# Nanobody substitutions at a helical site on ribosomal protein bS6

The site on small ribosomal subunit protein bS6 from Nitrospirota posed a problem of mixed chemistry. Its largely helical surface placed basic R25, R73 and K74 and acidic E77 alongside nonpolar L29, L78, V81 and F82, so a binder had to cover hydrocarbon without leaving buried charges unpaired. All structures and binding outcomes below were computed, not measured.

Target sequence: MNIYESMIILNAAISDEEADTAVTRIKDLITGQGGEVLKVDVWGRRKLSYEIKKQKKGLYVLLFYKAPASTIRKLEELFKVFDTVVKYIIFRLGRKQVQNLEKAEPATETPAEQKIQG

Starting nanobody: EVKLVESGGGLVQPGGSLRLSCAASGSISSFLFTGWYRQTPGKQRDLVADISKDGSTEYGDSVKGRFTISRDNTKNTVYLQMNSLKPEDTAVYYCYGIEVFDGDYWGQGTQVTVSS

Predicted complex (target, then binder):
């Protein structure tokens, strides 16, 4: 299991609902391969440094996730055919970066909550 | 909705061979990936093999050189040829598929037991 950081730039013209659907599909691929999504940080719609696929803006989404290395090949193929994805970068985090991530988000108390049956 | 059904599991002696089949109720040519995971009691599912839409393959380290994945898009079927089977290959083998929009699909699993 490795820990990854991915910046994904979505088509800024899609609705928030379509963006949520795209992000959910990406998360489901990760979890389906035995991974875990650690954080999703939506940065919002921002100007691109240059035009990509006739777009001058993109919807920026940052993901942190833990996954087997084989998951990356599957994510890349999904991103290539997923029309809503304009650009992506996948970066594997090293031990130092993982430690900094853990310190920056201190462990919350585990809820001692007994789930009421819904 | 695509359903995946595995077959070909069973009991085999060490050194033996089995061929697993995964029949899909719909087209598999649209899948980005299709392949096999296995699970032993008390462990997470492990990748055995998969094949991408363009035909490229990946194998788990423990099965490289012994197992071969293939598919027949006209029959909507994925195959796993398992040769030189070892007791460590004993597991439930699950067929799976990855679709762009519809998500992931999993079969019910087929038991493979390698034992004297």
């Amino acid at each position: 299991m490795n820990i990854y950081e991915s910046m994904i730039i979505l088509n800024a013209a899609i609705s928030d609902e379509e963006a949520d659907t795209a992000v959910t599909r990406i998360k489901d691929l990760i979890t389906g391969q035995g991974g875990e999504v650690l954080k999703v940080d939506v940065w919002g719609r921002r100007k691109l440094s240059y035009e990509i696929k006739k777009q001058k803006k993109g919807l920026y989404v940052l993901l942190f996730y833990k996954a087997p290395a084989s998951t990356i090949r599957k994510l890349e193929e999904l991103f290539k055919v997923f029309d809503t994805v304009v650009k992506y970068i996948i970066f594997r985090l090293g031990r130092k970066q993982v430690q900094n991530l853990e310190k920056a988000e201190p462990a919350t108390e585990t809820p001692a909550e007994q789930k009421i049956q819904g | 909705e695509v359903k995946l059904v595995e077959s070909g599991g069973g009991l085999v002696q060490p050194g033996g061979s089995l061929r697993l089949s995964c029949a899909a109720s719909g087209s598999i040519s649209s899948f980005l990936f299709t392949g096999w995971y296995r699970q032993t009691p008390g462990k997470q599912r492990d990748l055995v093999a998969d094949i991408s839409k363009d035909g490229s393959t990946e194998y788990g380290d423990s099965v490289k050189g012994r197992f071969t994945i293939s598919r027949d898009n006209t029959k909507n079927t994925v195959y796993l040829q398992m040769n030189s089977l070892k007791p460590e290959d004993t597991a439930v083998y699950y067929c799976y598929g990855i679709e762009v929009f519809d998500g992931d699909y999993w079969g019910q699993g087929t038991q493979v037991t390698v034992s004297s």

Residues were numbered sequentially along each chain, without an antibody numbering scheme. All substitutions were in the nanobody. Each candidate was made from and compared with the reference, the best design up to that point.

## 1. D50->A/I98->L

D50->A/I98->L sharply impaired predicted binding. In the reference, CDR2 residue D50 formed salt bridges with target R73 and K74, and CDR3 residue I98 packed against K74. Alanine removed the charge, while leucine altered the branching of the side chain. No reliable complex was obtained, and either change could have been responsible.

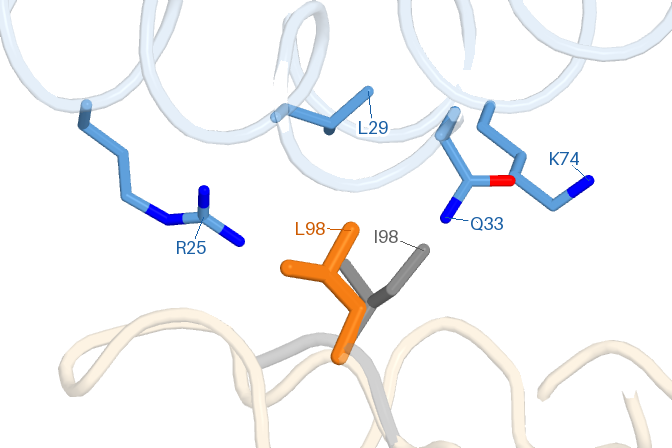
I98->L laid onto the earlier pose near target R25, L29, Q33 and K74, with the old side chain gray, the new one orange and target residues blue. Throughout, dashed lines are the polar contacts of just the one model drawn; only those that persist from model to model count as bonds in the text.

## 2. D50->S/G103->E

On assessment, D50->S/G103->E seemed to hurt modelled binding badly, leaving the pose uncertain. Serine could hydrogen-bond but could not replace the charge that D50 offered target R73 and K74. CDR3 residue G103 had only grazed target R25, and a glutamate that might have paired with that arginine did not rescue the candidate.

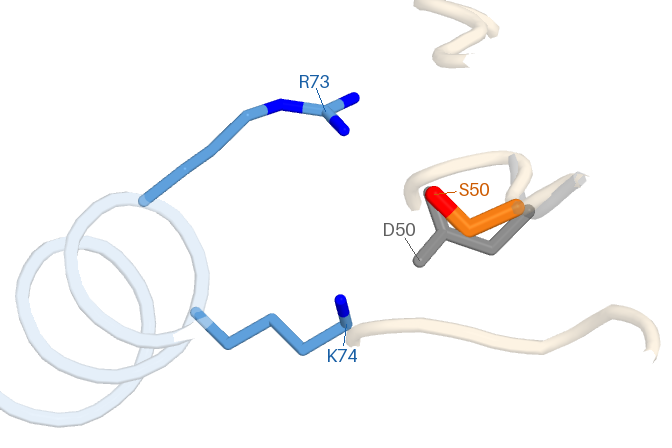
D50->S laid onto the earlier pose beside target R73 and K74.

## 3. F33->D/E58->A

The F33->D/E58->A candidate was expected to bind far more weakly than the reference and had no dependable pose. The ring of F33, in CDR1, had lain against target R73, K74 and E77, while E58, in CDR2, had packed on target S70 and paired with R73. A broad packing surface and a salt bridge were thus given up together.

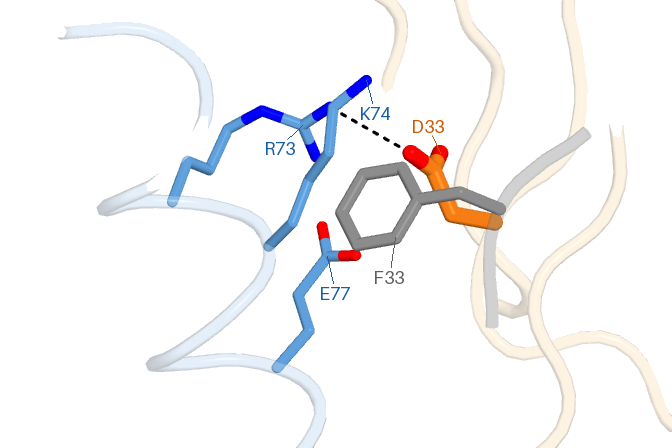
F33->D with target R73, K74 and E77.

## 4. F33->M/G103->F

F33->M/G103->F strongly worsened predicted binding, with no settled placement on the target. Methionine kept position 33 nonpolar but lacked the flat face that had met target R73, K74 and E77. Phenylalanine at 103 added bulk near target R25 and removed glycine's backbone freedom, offering a second possible cause.

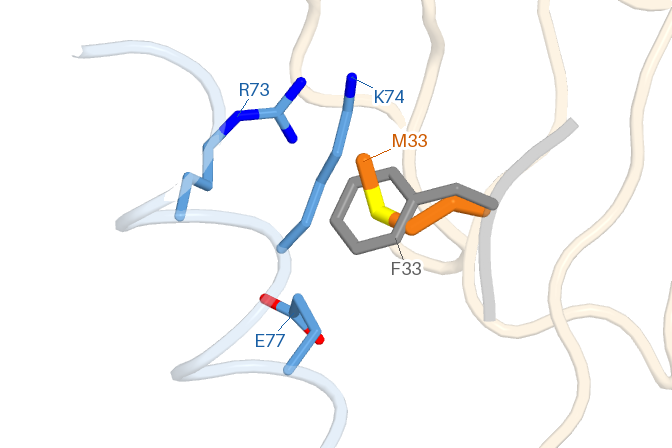
F33->M with target R73, K74 and E77.

## 5. L32->M/F33->D

L32->M/F33->D greatly impaired computed binding and gave no credible complex. CDR1 residue L32 had packed on target L78 and V81, a role that flexible methionine might plausibly have filled. Aspartate at 33, shared with candidate 3, was the more drastic change, putting a short charged group where a ring had touched target E77 and its basic neighbours.

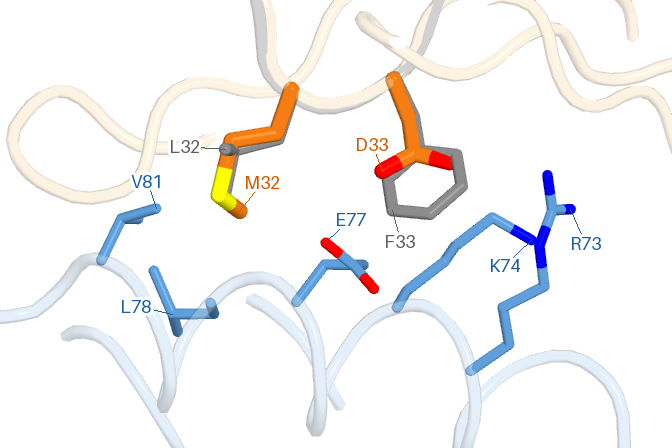
L32->M/F33->D laid onto the earlier pose with target R73, K74, E77, L78 and V81.

## 6. F33->Y/I98->F

F33->Y/I98->F appeared highly detrimental to predicted binding. Both original residues had packed on target K74, and both replacements were larger, adding a hydroxyl at 33 and a ring at 98. Crowding around the lysine was possible, but the model was too uncertain to show it.

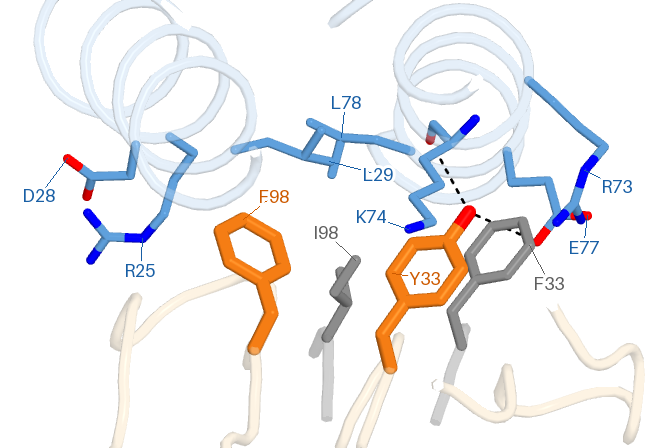
F33->Y/I98->F among target L29, R73, K74, E77 and L78.

## 7. G103->Q/D104->Q

Much weaker binding was expected of G103->Q/D104->Q, which could not be placed with confidence. CDR3 residue D104 had formed a salt bridge with target R25, an attraction that a neutral amide could not match. Glutamine at 103 may also have disturbed the loop beside that arginine.

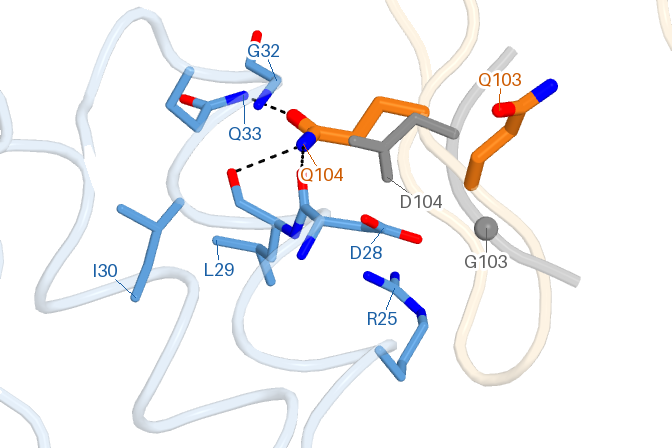
G103->Q/D104->Q near target R25, D28, L29 and Q33.

## 8. Y96->M/D102->R

Y96->M/D102->R, both in CDR3, plainly improved predicted binding. Y96 had packed on target K74, whereas M96 only brushed K74 and Q33. Position 102 made no persistent target contact as either aspartate or arginine. Nanobody I98, however, gained packing on target L29, suggesting that the loop had settled differently against this nonpolar residue. Neither substitution could be credited alone, and both were carried forward in the new reference.

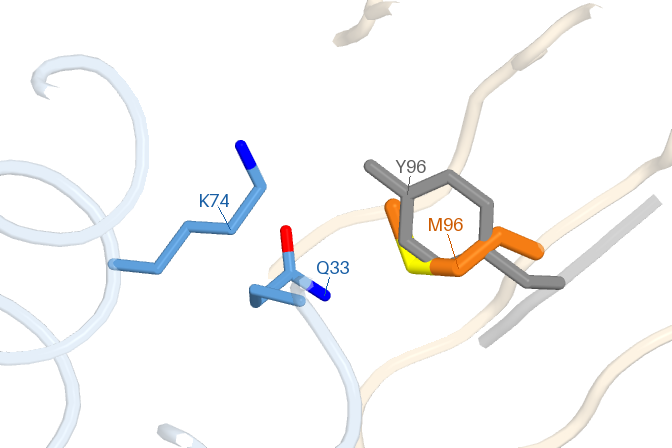
Y96->M with target Q33 and K74.

## 9. I98->Q/D104->I

I98->Q/D104->I severely impaired modelled binding, and no trustworthy pose remained. I98 had by now been packing on both target L29 and K74, while D104 paired with target R25. The substitutions put a polar group at a nonpolar contact and a hydrocarbon at an ionic one, so both were probably mismatched.

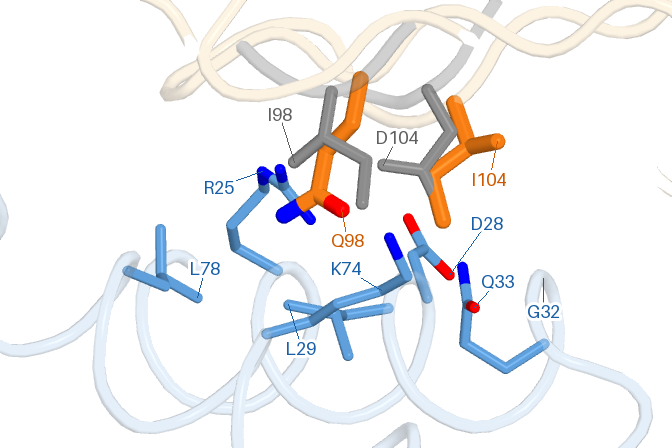
I98->Q/D104->I near target R25, L29 and K74.

## 10. V100->N/G103->N

In the prediction, V100->N/G103->N seemed to hurt binding greatly, leaving the complex unresolved. CDR3 residue V100 had packed on target L78, V81 and F82 and hydrogen-bonded to target R25 through its backbone. An asparagine amide was probably ill suited to that nonpolar patch, although the glycine near R25 was replaced as well.

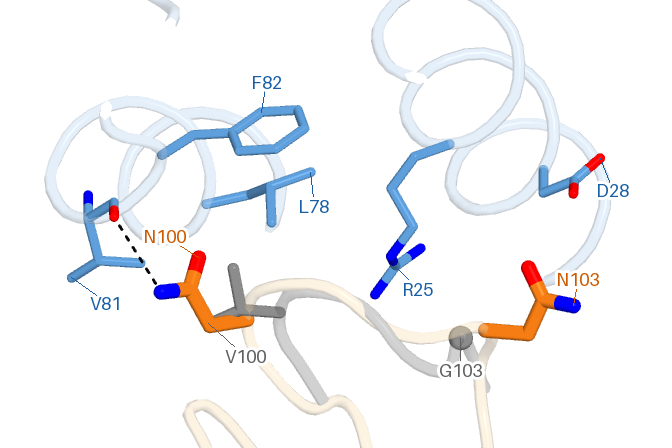
V100->N/G103->N with target R25, L78, V81 and F82.

## 11. I98->T/G103->P

I98->T/G103->P was expected to bind far less tightly than the reference and yielded no convincing pose. Threonine kept isoleucine's branching but offered less hydrocarbon to target L29 and K74. Proline restricted the backbone where glycine had lightly touched target R25, and may have reshaped CDR3.

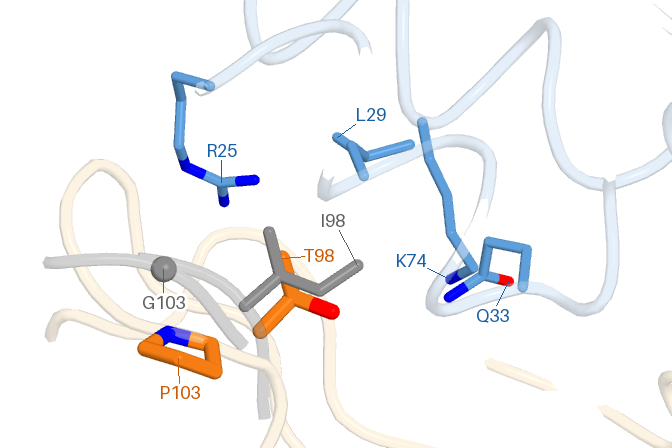
I98->T/G103->P with target R25, L29, Q33 and K74.

## 12. F33->E/G103->D

F33->E/G103->D worsened predicted binding by a wide margin. Acids near target R73 and K74 (position 33) and R25 (position 103) might have seemed complementary, yet no firm pose emerged. Those basic residues already had carboxylate partners, and glutamate at 33 both sacrificed the ring and risked repulsion from target E77.

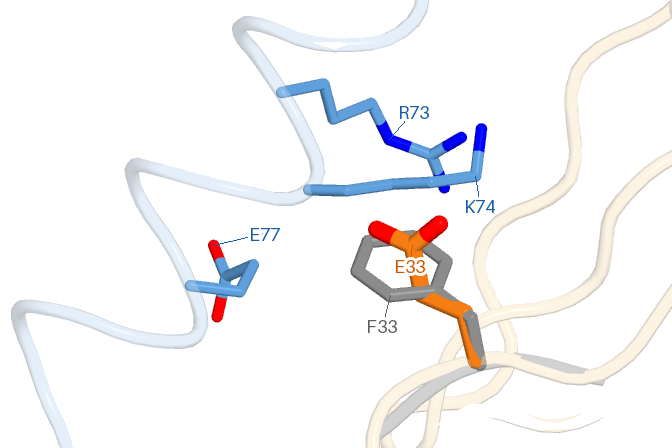
F33->E laid onto the earlier pose beside target R73, K74 and E77.

## 13. E58->K/I98->R

E58->K/I98->R heavily impaired computed binding, with no reliable arrangement of the two chains. Lysine reversed the charge that had paired with target R73, and arginine replaced the isoleucine resting on target L29 and K74. Both introduced positive charge next to positive target residues, making repulsion a likely contributor.

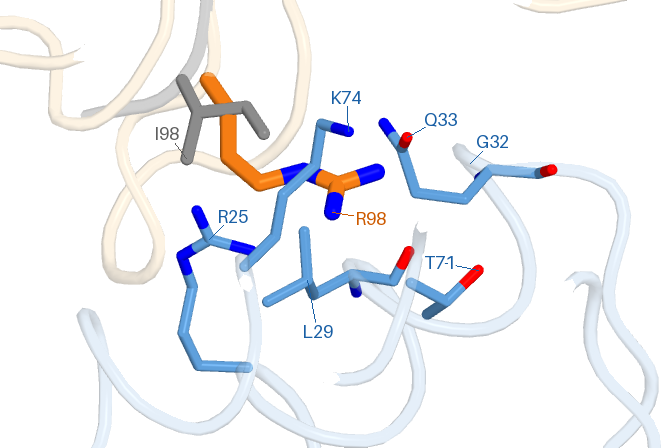
I98->R laid onto the earlier pose near target R25, L29, Q33 and K74.

## 14. L32->Y/S52->N

L32->Y/S52->N appeared very damaging to modelled binding and left the pose in doubt. Tyrosine may have been too large for the space that L32 occupied against target L78 and V81. CDR2 residue S52 had made only marginal contact with target R73, but the larger asparagine could have crowded that arginine.

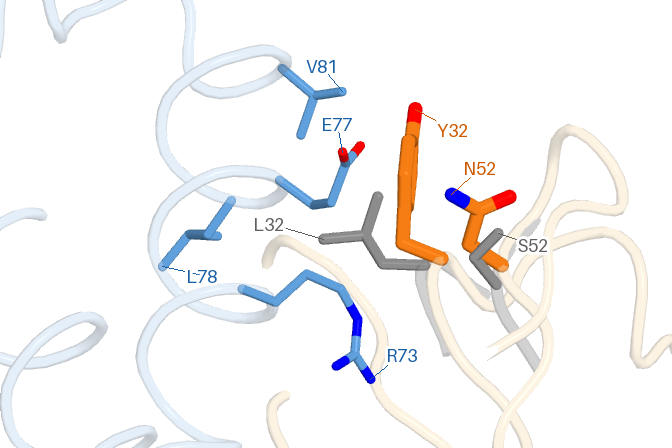
L32->Y/S52->N with target R73, E77, L78 and V81.

## 15. D50->V/S52->T

Far weaker binding was expected for D50->V/S52->T, for which no secure pose was found. Valine could not form the salt bridges of D50 with target R73 and K74, while threonine added only a methyl group near R73. Together with the alanine and serine candidates, this pointed to the lost charge as the likelier cause.

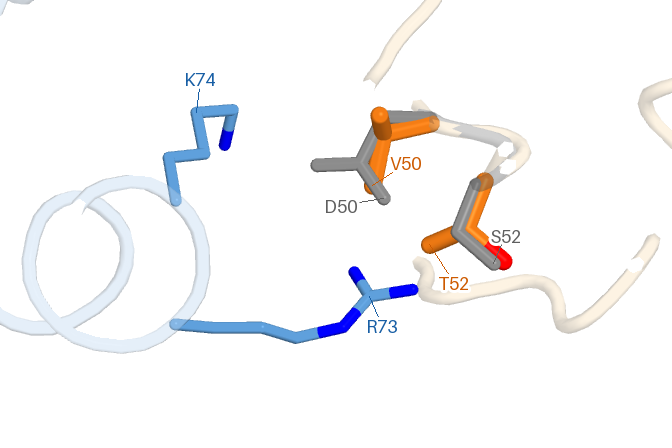
D50->V/S52->T laid onto the earlier pose beside target R73 and K74.

## 16. L32->I/V100->P

L32->I/V100->P greatly improved predicted binding. Position 32 shifted from packing on target L78 and V81 to E77 and L78. P100 kept the backbone hydrogen bond to target R25 and the packing on V81, but lost valine's contacts with L78 and F82. The contacts alone did not explain the gain. Proline may have held CDR3 in a suitable shape, or isoleucine may have fitted the helix better. Both substitutions were retained.

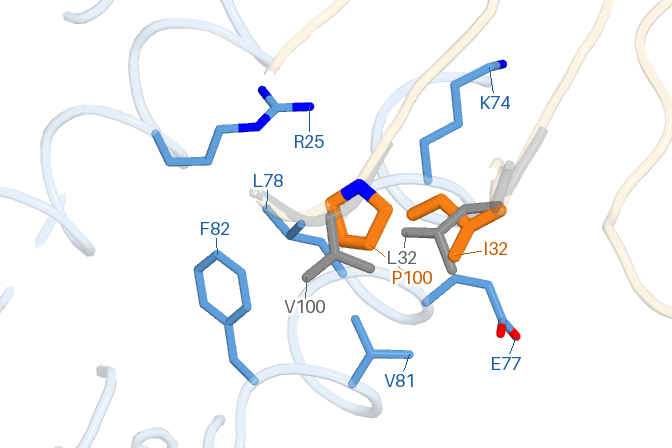
L32->I/V100->P with target R25, E77, L78, V81 and F82.

## Final design and preferences of the site

Candidate 16, carrying L32->I/Y96->M/V100->P/D102->R, was the best design overall. It had a confidently modelled interface and far better predicted binding than the starting nanobody.

Final nanobody: EVKLVESGGGLVQPGGSLRLSCAASGSISSFIFTGWYRQTPGKQRDLVADISKDGSTEYGDSVKGRFTISRDNTKNTVYLQMNSLKPEDTAVYYCMGIEPFRGDYWGQGTQVTVSS

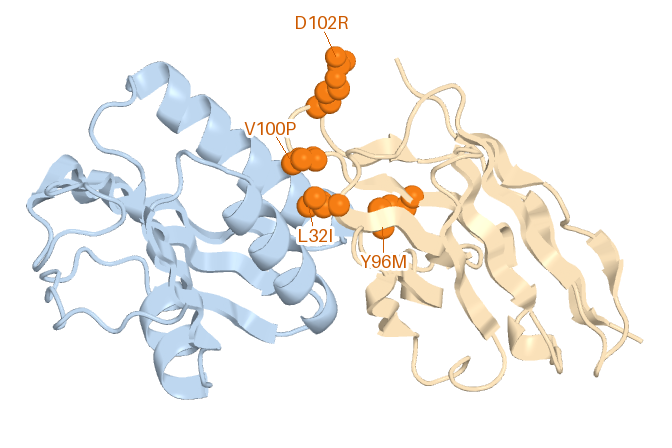
The whole final complex, with the target pale blue, the nanobody pale orange and side chains that differ from the start as orange spheres.

Because substitutions came in pairs, preferences at single positions remained inferences. The predictions favored carboxylates opposite the target's basic residues: nanobody D50 for R73 and K74, E58 for R73, and D104 for R25. They also favored phenylalanine at 33 across target R73, K74 and E77, and isoleucine at 98 against target L29 and K74. The target's nonpolar patch was best served by compact nonpolar side chains, with nanobody I32 on L78 and P100 on V81, while F101 covered F82.

Hydrogen bonds completed the modelled interface, from nanobody Y37 to target Q33, from S56 to R73, and from the backbone of E99 and P100 to R25. Positions 96 and 102 accepted methionine and arginine with little or no direct contact.

The predictions argued against removing the interface acids, adding positive charge near target R73 or K74, and placing polar or oversized groups at nanobody positions 32, 98 and 100. They also favored leaving F33 and G103 intact, since every candidate that altered either was predicted to bind much more weakly.